User: The target is a helix-turn-helix protein from Streptosporangiaceae, possibly a single domain of it. Where does this antibody Fv sit on it?

Target: MPPVETVRHNGPSIRAWRRARGLTITALSKQIEITPSYLSKVERESKTSLSLALACRLASHLKVDLEVLLREKPAVQKKVIANGP

Starting Fv: VH: QVQLVESGPGRVKPSQTLSLTCTVSGDSISNSDYSWNWIRQPAGKELEWIGRIDADGDTDYNPSLKSRVTISVDRSKNEFSLTLNSVTAADTAVYFCGRESMRSPLAYWGQGTLVTVSS VL: AIQMTQSPSTLSASVGDRVTITCRASQDIDPMLAWYQQKPGKAPKLLIYDATNLQSGVPTRFSGSGSGTEFTLTISSLQPDDFASYYCQQLYPGYTFGRGTKVEIK

The predicted pose of the binder on its target:
């Protein structure tokens, strides 16, 4: 059985999109129902993966496609290189 | 109900390595929502955070201890461990393990185990 | 590293008193601060997380306030069970604890 319950996120991209939406760590963490400390770890990549469910909630609240917040796939890699927040 | 129990030798000689294990019951150490912490407290003194490890094996350590500390997980035994190298008398303390979650900080602690560093 | 300055170090109080304990961080950590109670020989007990949120099972006489770099734990009417040591902890990188406040019977 493949372990598909977690994804490798892009912490700097999450931070960049959060700041682009004008959200504090407190505001976003409240929206996605986690502690600010946990979100800080996600953005700093002290935690290098997320559950798929949490990654989807982040993408929803940041109003971006999920793949923009991940380090996987060549298409996501191309976007990360060409675009900043 | 989650329970955390510290275990290891109560005495370690100076310059040797302190090794402790925290056995977790009532919850899985592989749960990605949790981080597993070590904290210590010398007698009559302040709490000092040592470090943490999450289910993926990602670690974060107190900068003052980072050169001497390793925290690891054993998923098959549902345990996580602390290794502290080159101990001195200053490392004598009660050592606690604790669980942090994505929804709250350290709500669950072990009872603590005293480690004495002496010849 | 983020330094936490907790005051006072010792506080003498009577049952019924309003008790206030302060932690100041060397940089903005808002709201990544927790408060713990510790009795001798026991592990710390979480009281407040995210600066203001009361942990489940903690009496409502405990409250947290503050923002930015300065945070306060308040016990509105001290009870006999509240004579203990109290610690703040910042939950930004470093996870630094304050040095503690011992609340003693007057």
């Amino acid at each position: 059985m493949p372990p598909v319950e977690t994804v490798r996120h892009n912490g700097p991209s999450i931070r960049a999109w959060r700041r682009a939406r004008g959200l504090t760590i407190t505001a976003l963490s409240k929206q996605i129902e986690i502690t600010p400390s946990y979100l800080s770890k996600v953005e700093r990549e002290s935690k290098t993966s997320l559950s798929l469910a949490l990654a989807c909630r982040l993408a929803s609240h940041l109003k971006v496609d999920l793949e923009v917040l991940l380090r996987e796939k060549p298409a996501v890699q191309k976007k990360v290189i060409a675009n900043g927040p | 109900q989650v329970q955390l129990v510290e275990s290891g030798p109560g005495r370690v000689k100076p310059s040797q390595t302190l090794s402790l294990t925290c056995t977790v019951s009532g919850d899985s150490i592989s749960n990605s929502d949790y981080s597993w912490n070590w904290i210590r407290q010398p007698a009559g003194k302040e709490l000092e955070w040592i470090g943490r490890i999450d289910a993926d094996g990602d670690t974060d350590y107190n900068p003052s201890l980072k050169s001497r500390v390793t925290i690891s997980v054993d998923r098959s035994k549902n345990e996580f461990s602390l290794t502290l190298n080159s101990v001195t008398a200053a490392d004598t303390a009660v050592y606690f393990c604790g669980r942090e979650s994505m929804r709250s900080p350290l709500a669950y602690w072990g009872q603590g185990t005293l480690v004495t560093v002496s010849s | 590293a983020i330094q936490m300055t907790q005051s006072p170090s010792t506080l003498s109080a009577s049952v019924g008193d309003r008790v206030t304990i302060t932690c100041r961080a060397s940089q903005d950590i808002d709201p990544m601060l927790a408060w713990y109670q510790q009795k001798p020989g026991k592990a710390p007990k979480l009281l407040i997380y995210d600066a203001t949120n009361l942990q489940s099972g903690v009496p409502t006489r405990f409250s947290g306030s503050g923002s930015g770099t300065e945070f306060t734990l308040t016990i509105s009417s001290l009870q006999p069970d509240d004579f203990a040591s109290y610690y703040c902890q910042q939950l930004y990188p470093g996870y630094t604890f304050g040095r503690g406040t011992k609340v003693e019977i007057k």

Reply: The modelled site covers helical residues, notably P36, S37, Y38 and K41, and flanking loops, E33 to T35 and S46 to S51. All structures and binding changes here are computed, with no measurement to confirm them.

Binder residues are marked VH or VL, and unmarked ones are the target's; numbering is sequential along each chain. Each variant is compared with the parent, the best design so far, and only helpful substitutions are carried forward.

User: What does VH D58->G + VL Y95->I do?

Reply: The pair is predicted to be harmful. VH D58 hydrogen-bonds to T48, which glycine has no side chain to do, while VL Y95 grazes S37 and K41. No reliable complex emerges, and neither substitution can be singled out.

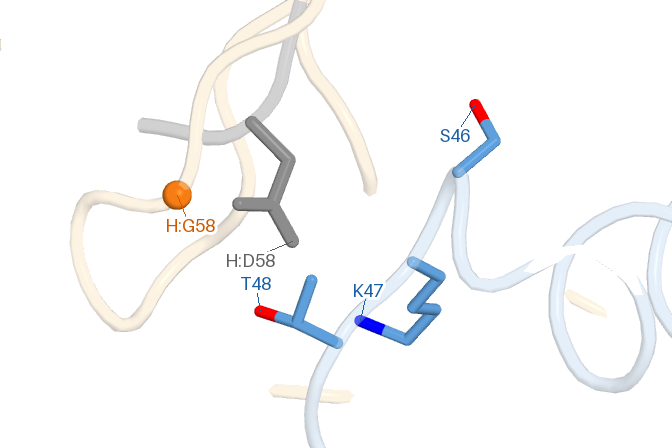
VH D58->G beside target S46, K47 and T48, with the old side chain gray, the new orange and target residues blue. Each close-up shows one of several predicted models, with close polar atoms joined by dashes; the text goes by what most predictions agree on, which may be fewer bonds.

User: And VH S104->Y?

Reply: It is predicted to be harmful. The serine just brushes T35. A ring may crowd that spot, though the variant's placement is uncertain.

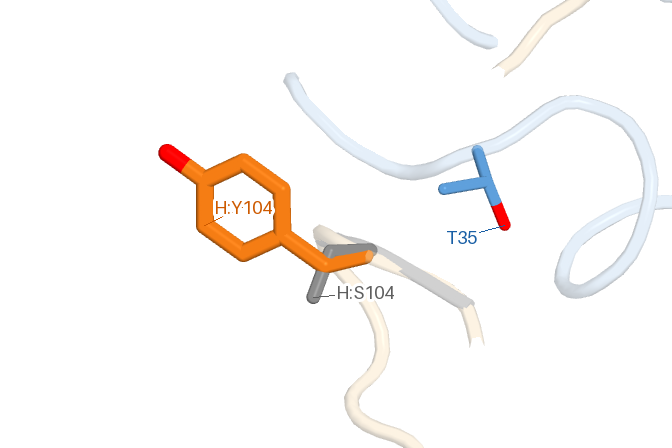
VH S104->Y near target T35.

User: How about VH R52->V + VL D30->F?

Reply: Together they are predicted to be harmful. Despite nearby positive charges, VH R52 rests against K41 and hydrogen-bonds to S46; VL D30 has no stable partner. Losing the arginine's contacts could matter, but no dependable structure settles it.

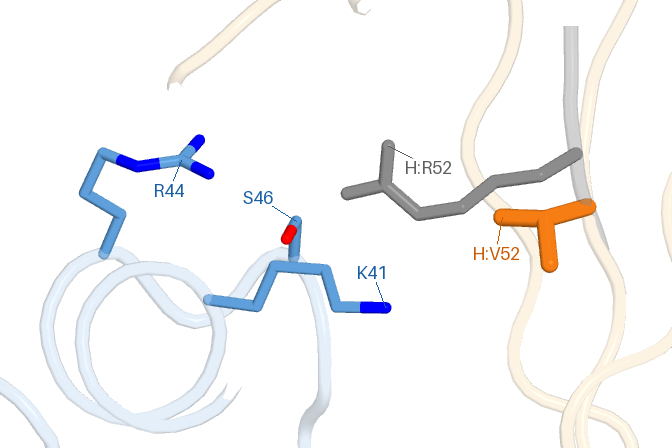
VH R52->V with target K41, R44 and S46.

User: What happens with VH D58->N?

Reply: This is predicted to be harmless, with no real gain, so the parent stays. Similarly sized asparagine keeps the packing and a hydrogen bond with T48, losing the bond to its backbone. The charge seems dispensable.

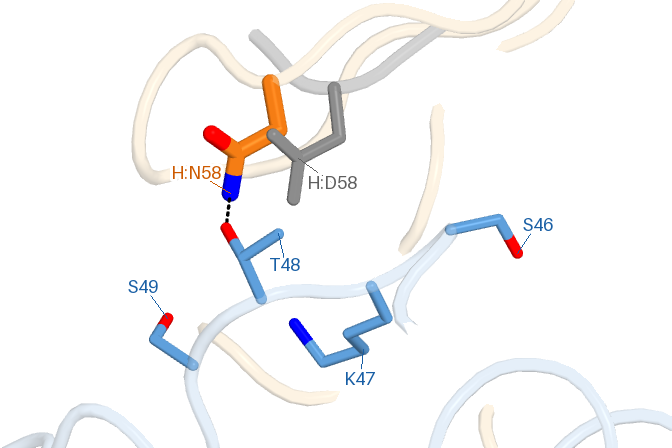
VH D58->N along target S46 to S49.

User: And VH S104->E?

Reply: Glutamate is predicted to be harmful. Its geometry is unresolved, but with tyrosine also doing poorly, space near T35 may be limited.

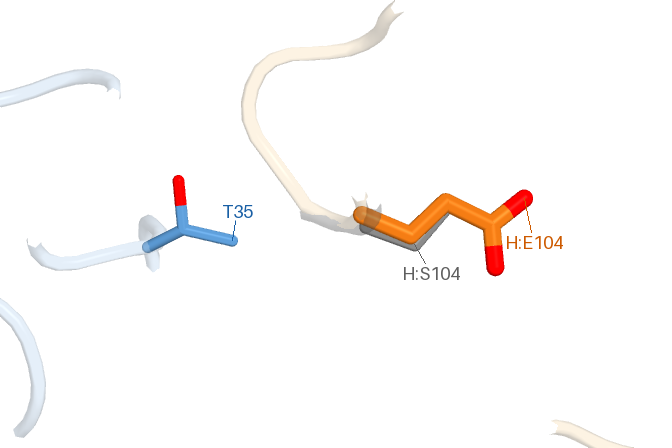
VH S104->E near target T35.

User: What of VH D58->Q + VL Y92->L?

Reply: That combination is predicted to be harmful. Longer glutamine might fit T48 poorly, or the tyrosine skimming S40 might be missed. Without a trustworthy model, both remain possible.

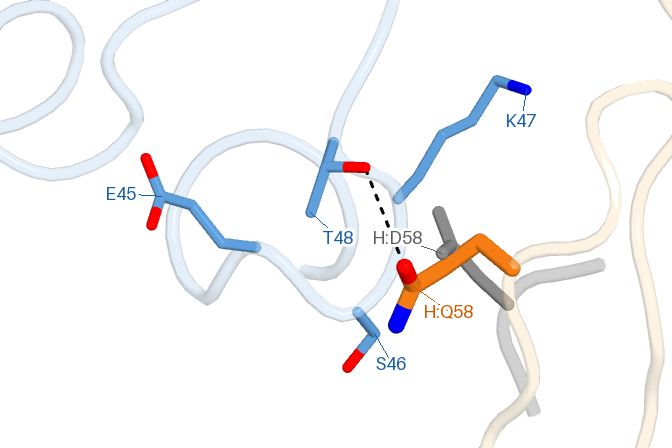
VH D58->Q along target E45 to T48.

User: And VH D58->F + VL L91->F?

Reply: These too are predicted to be harmful, leaving no clear binding arrangement. Phenylalanine cannot supply the side-chain hydrogen bonds to T48, and a ring at VL 91 might disturb its backbone bond to S37.

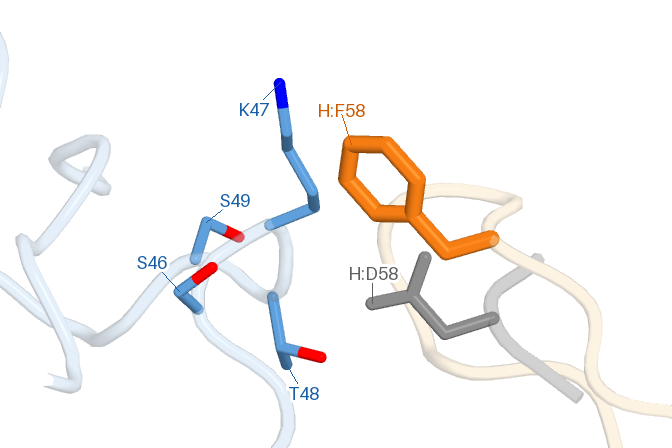
VH D58->F along target S46 to S49.

User: How does VH D54->I fare?

Reply: It is predicted to be harmful. The aspartate forms a salt bridge with K47 that isoleucine cannot make, a plausible cause even though the new complex is uncertain.

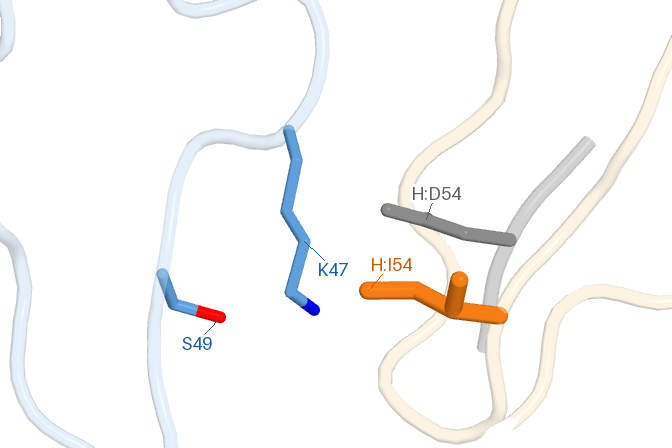
VH D54->I beside target K47 and S49.

User: What about VL P31->A?

Reply: Alanine is predicted to be helpful, and this variant becomes the parent. Proline's packing against P36 gives way to a light touch on T26. Meanwhile VL D30 gains hydrogen bonds to T26, and VL D50 settles against T35. Removing the rigid proline may let the loop adjust.

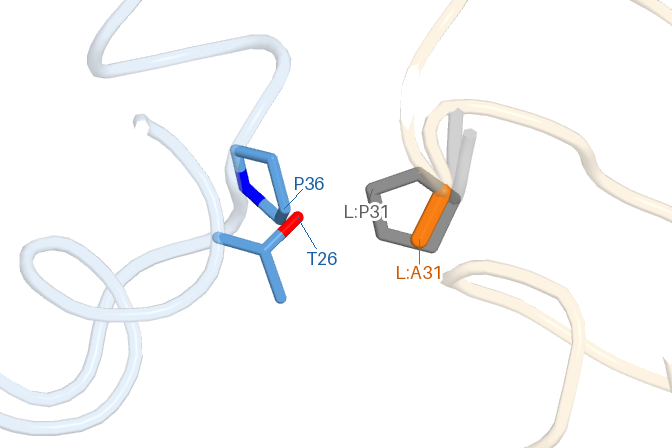
VL P31->A with target T26 and P36.

User: And VL M32->A + VL P93->Y?

Reply: This pair is predicted to be very harmful. VL M32 nestles among I25, P36, S37 and S40, and VL P93 lies against R44. Alanine could leave a gap and tyrosine could clash, but no credible structure separates these effects.

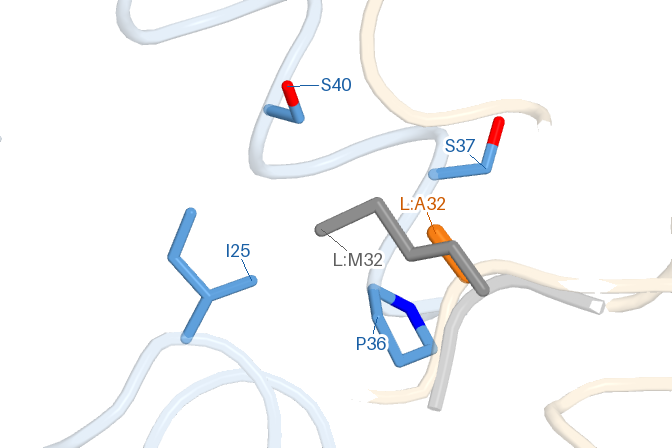
VL M32->A among target I25, P36, S37 and S40.

User: What does VH D58->G do alone?

Reply: By itself it is predicted to be harmful. The position loses its hold on T48, and the salt bridge from VH D54 to K47 disappears. Hydrogen bonds gained elsewhere, including VH D56 to T48, apparently do not compensate.

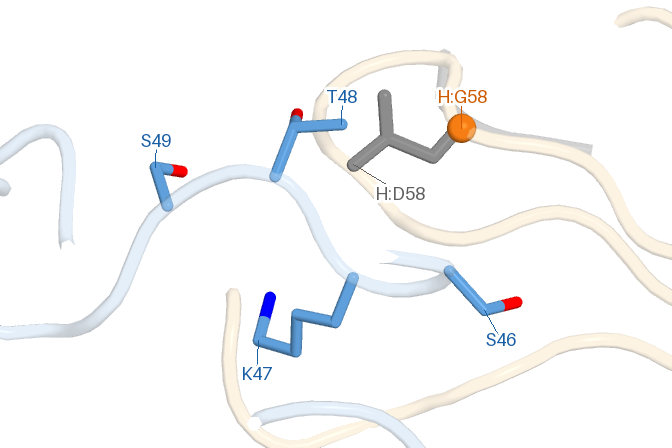
VH D58->G along target S46 to S49.

User: And VH D56->W?

Reply: Tryptophan is predicted to be severely harmful. The aspartate pairs with K47 and hydrogen-bonds to S49. A bulky, uncharged ring probably suits this polar loop badly, although the variant cannot be placed reliably.

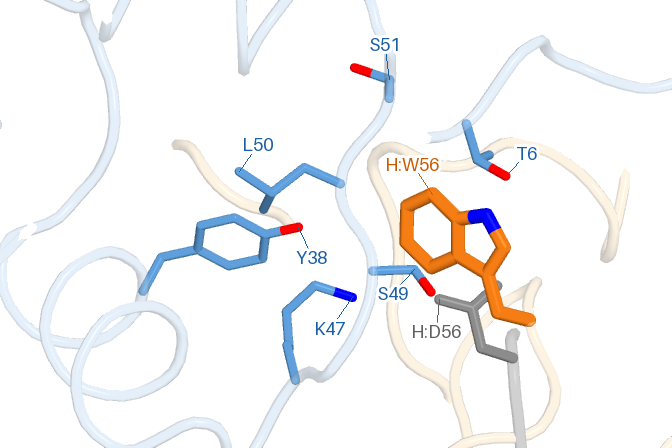
VH D56->W with target residues including Y38, K47 and S49.

User: How about VL M32->Q?

Reply: It is predicted to be harmful. Glutamine keeps the packing against S37 but loses I25, P36 and S40. Since its length resembles methionine's, the patch seems to prefer a nonpolar side chain.

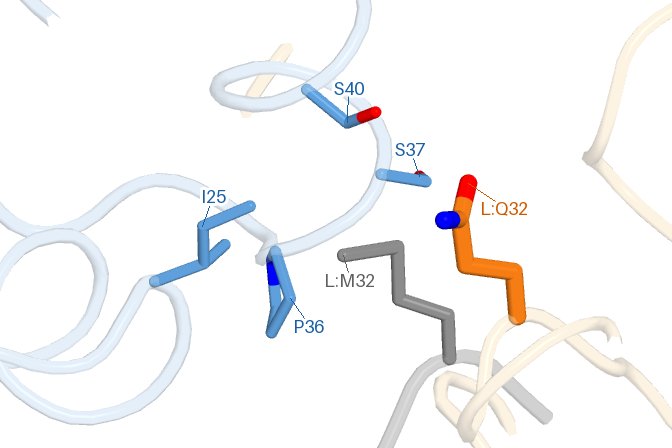
VL M32->Q among target I25, P36, S37 and S40.

User: And VL Y49->H?

Reply: This framework substitution is predicted to be helpful and joins the parent. Neither residue steadily touches the target. VH R103 gains a hydrogen bond to the E33 backbone while VH R52 loses its packing against K41, so the contacts offer no clear explanation.

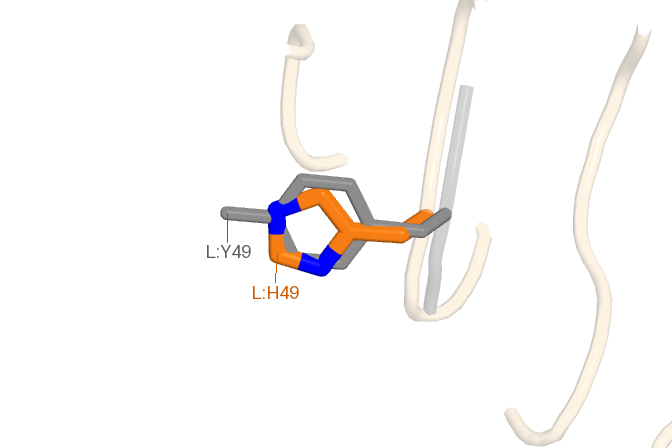
VL Y49->H, with no target residue near enough to draw.

User: What comes of VH S32->V + VH D58->N?

Reply: The pair is predicted to be helpful, and both are kept. Valine retains the backbone hydrogen bond to Y38, makes another to K47 and packs against T6 and S51. Asparagine holds T48, though not its backbone, and VH R52 regains K41 packing but loses a bond to the S46 backbone. Asparagine made little difference earlier, which hints at valine's added packing, but valine is not tested alone.

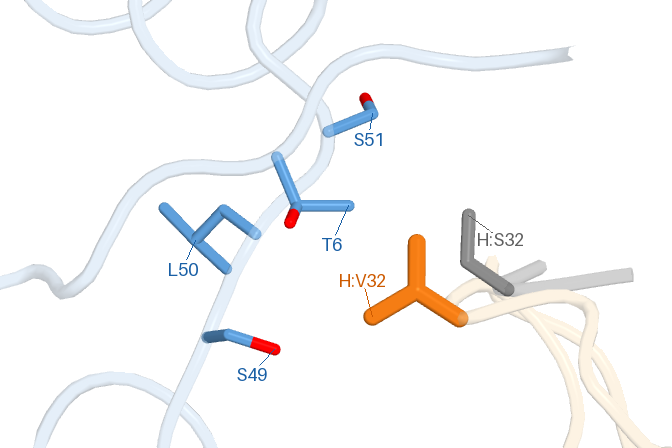
VH S32->V with target T6, S49, L50 and S51.

User: And VL T52->D?

Reply: It is predicted to be harmless but no improvement, so it is not kept. Threonine has no lasting contact, and aspartate only just reaches K30. A hydrogen bond gained from VH D56 to T48 brings no evident benefit.

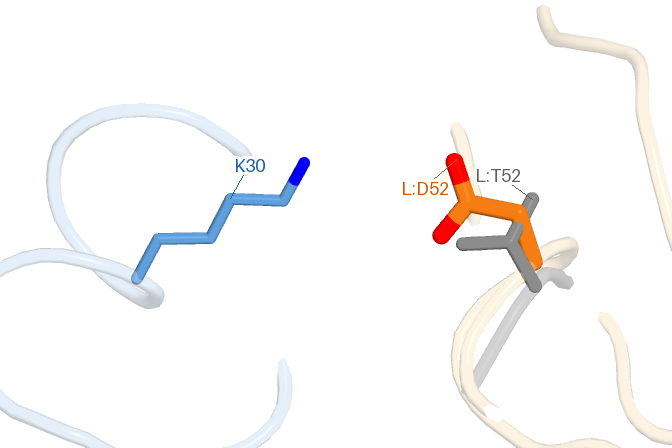
VL T52->D near target K30.

User: What about VL Y92->I?

Reply: Isoleucine is predicted to be harmful. The faint S40 contact goes, as do the hydrogen bonds VL Y95 makes to S37 and K41 in the parent. VL Y92 may help shape the loop.

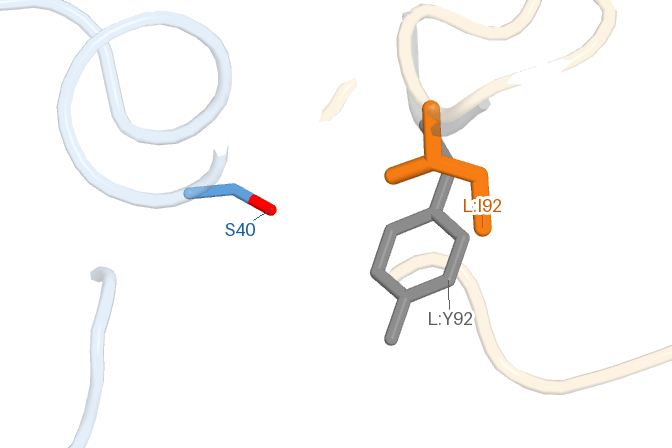
VL Y92->I near target S40.

User: And VL L91->G?

Reply: That is predicted to be harmful as well. The backbone bond to S37 survives, but VL Y95 again loses its hydrogen bonds, and VH R52 its K41 packing. The leucine probably supports neighboring side chains.

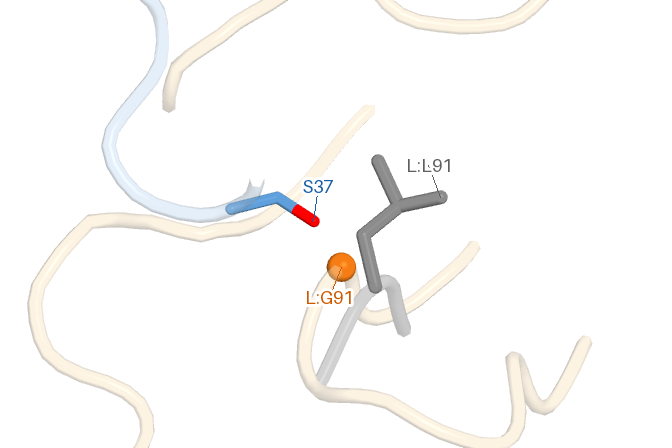
VL L91->G near target S37.

User: Which design comes out best overall?

Reply: The one carrying VH S32->V + VH D58->N + VL P31->A + VL Y49->H. It is predicted to be far better than the start, with moderate confidence in its modelled interface.

Final Fv: VH: QVQLVESGPGRVKPSQTLSLTCTVSGDSISNVDYSWNWIRQPAGKELEWIGRIDADGNTDYNPSLKSRVTISVDRSKNEFSLTLNSVTAADTAVYFCGRESMRSPLAYWGQGTLVTVSS VL: AIQMTQSPSTLSASVGDRVTITCRASQDIDAMLAWYQQKPGKAPKLLIHDATNLQSGVPTRFSGSGSGTEFTLTISSLQPDDFASYYCQQLYPGYTFGRGTKVEIK

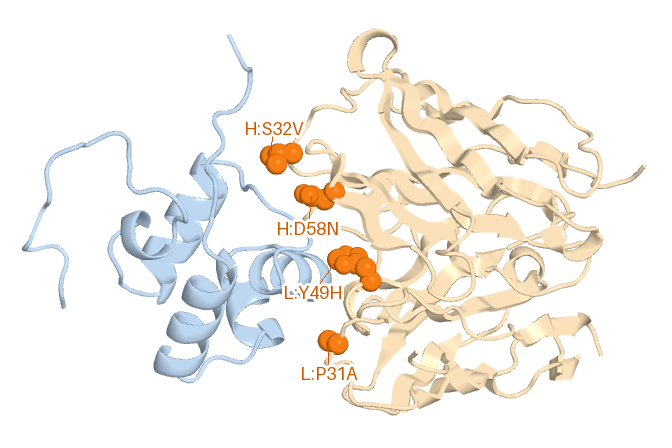
The final complex, with the target pale blue, the binder pale orange and side chains that differ from the start as orange spheres.

User: So what does this target want from a binder?

Reply: Along the K47 to S49 loop, the predictions favor short polar side chains: aspartates at VH 54 and 56, and aspartate or asparagine at VH 58. They favor nonpolar packing on either side, with methionine at VL 32 against I25 and P36, and probably valine at VH 32 against T6 and S51.

In the modelled center, VH R52, VH E100 and VL Y95 engage K41, VH M102 covers I34 and Y38, and VH R103 pairs with E33, though none is varied alone. Supporting positions count too: the predictions prefer alanine at VL 31, histidine at VL 49, leucine at VL 91 and tyrosine at VL 92.

They disfavor hydrophobic replacements for the aspartates facing K47, larger residues at VH 104, glutamine at VL 32, and glycine at VH 58 or VL 91.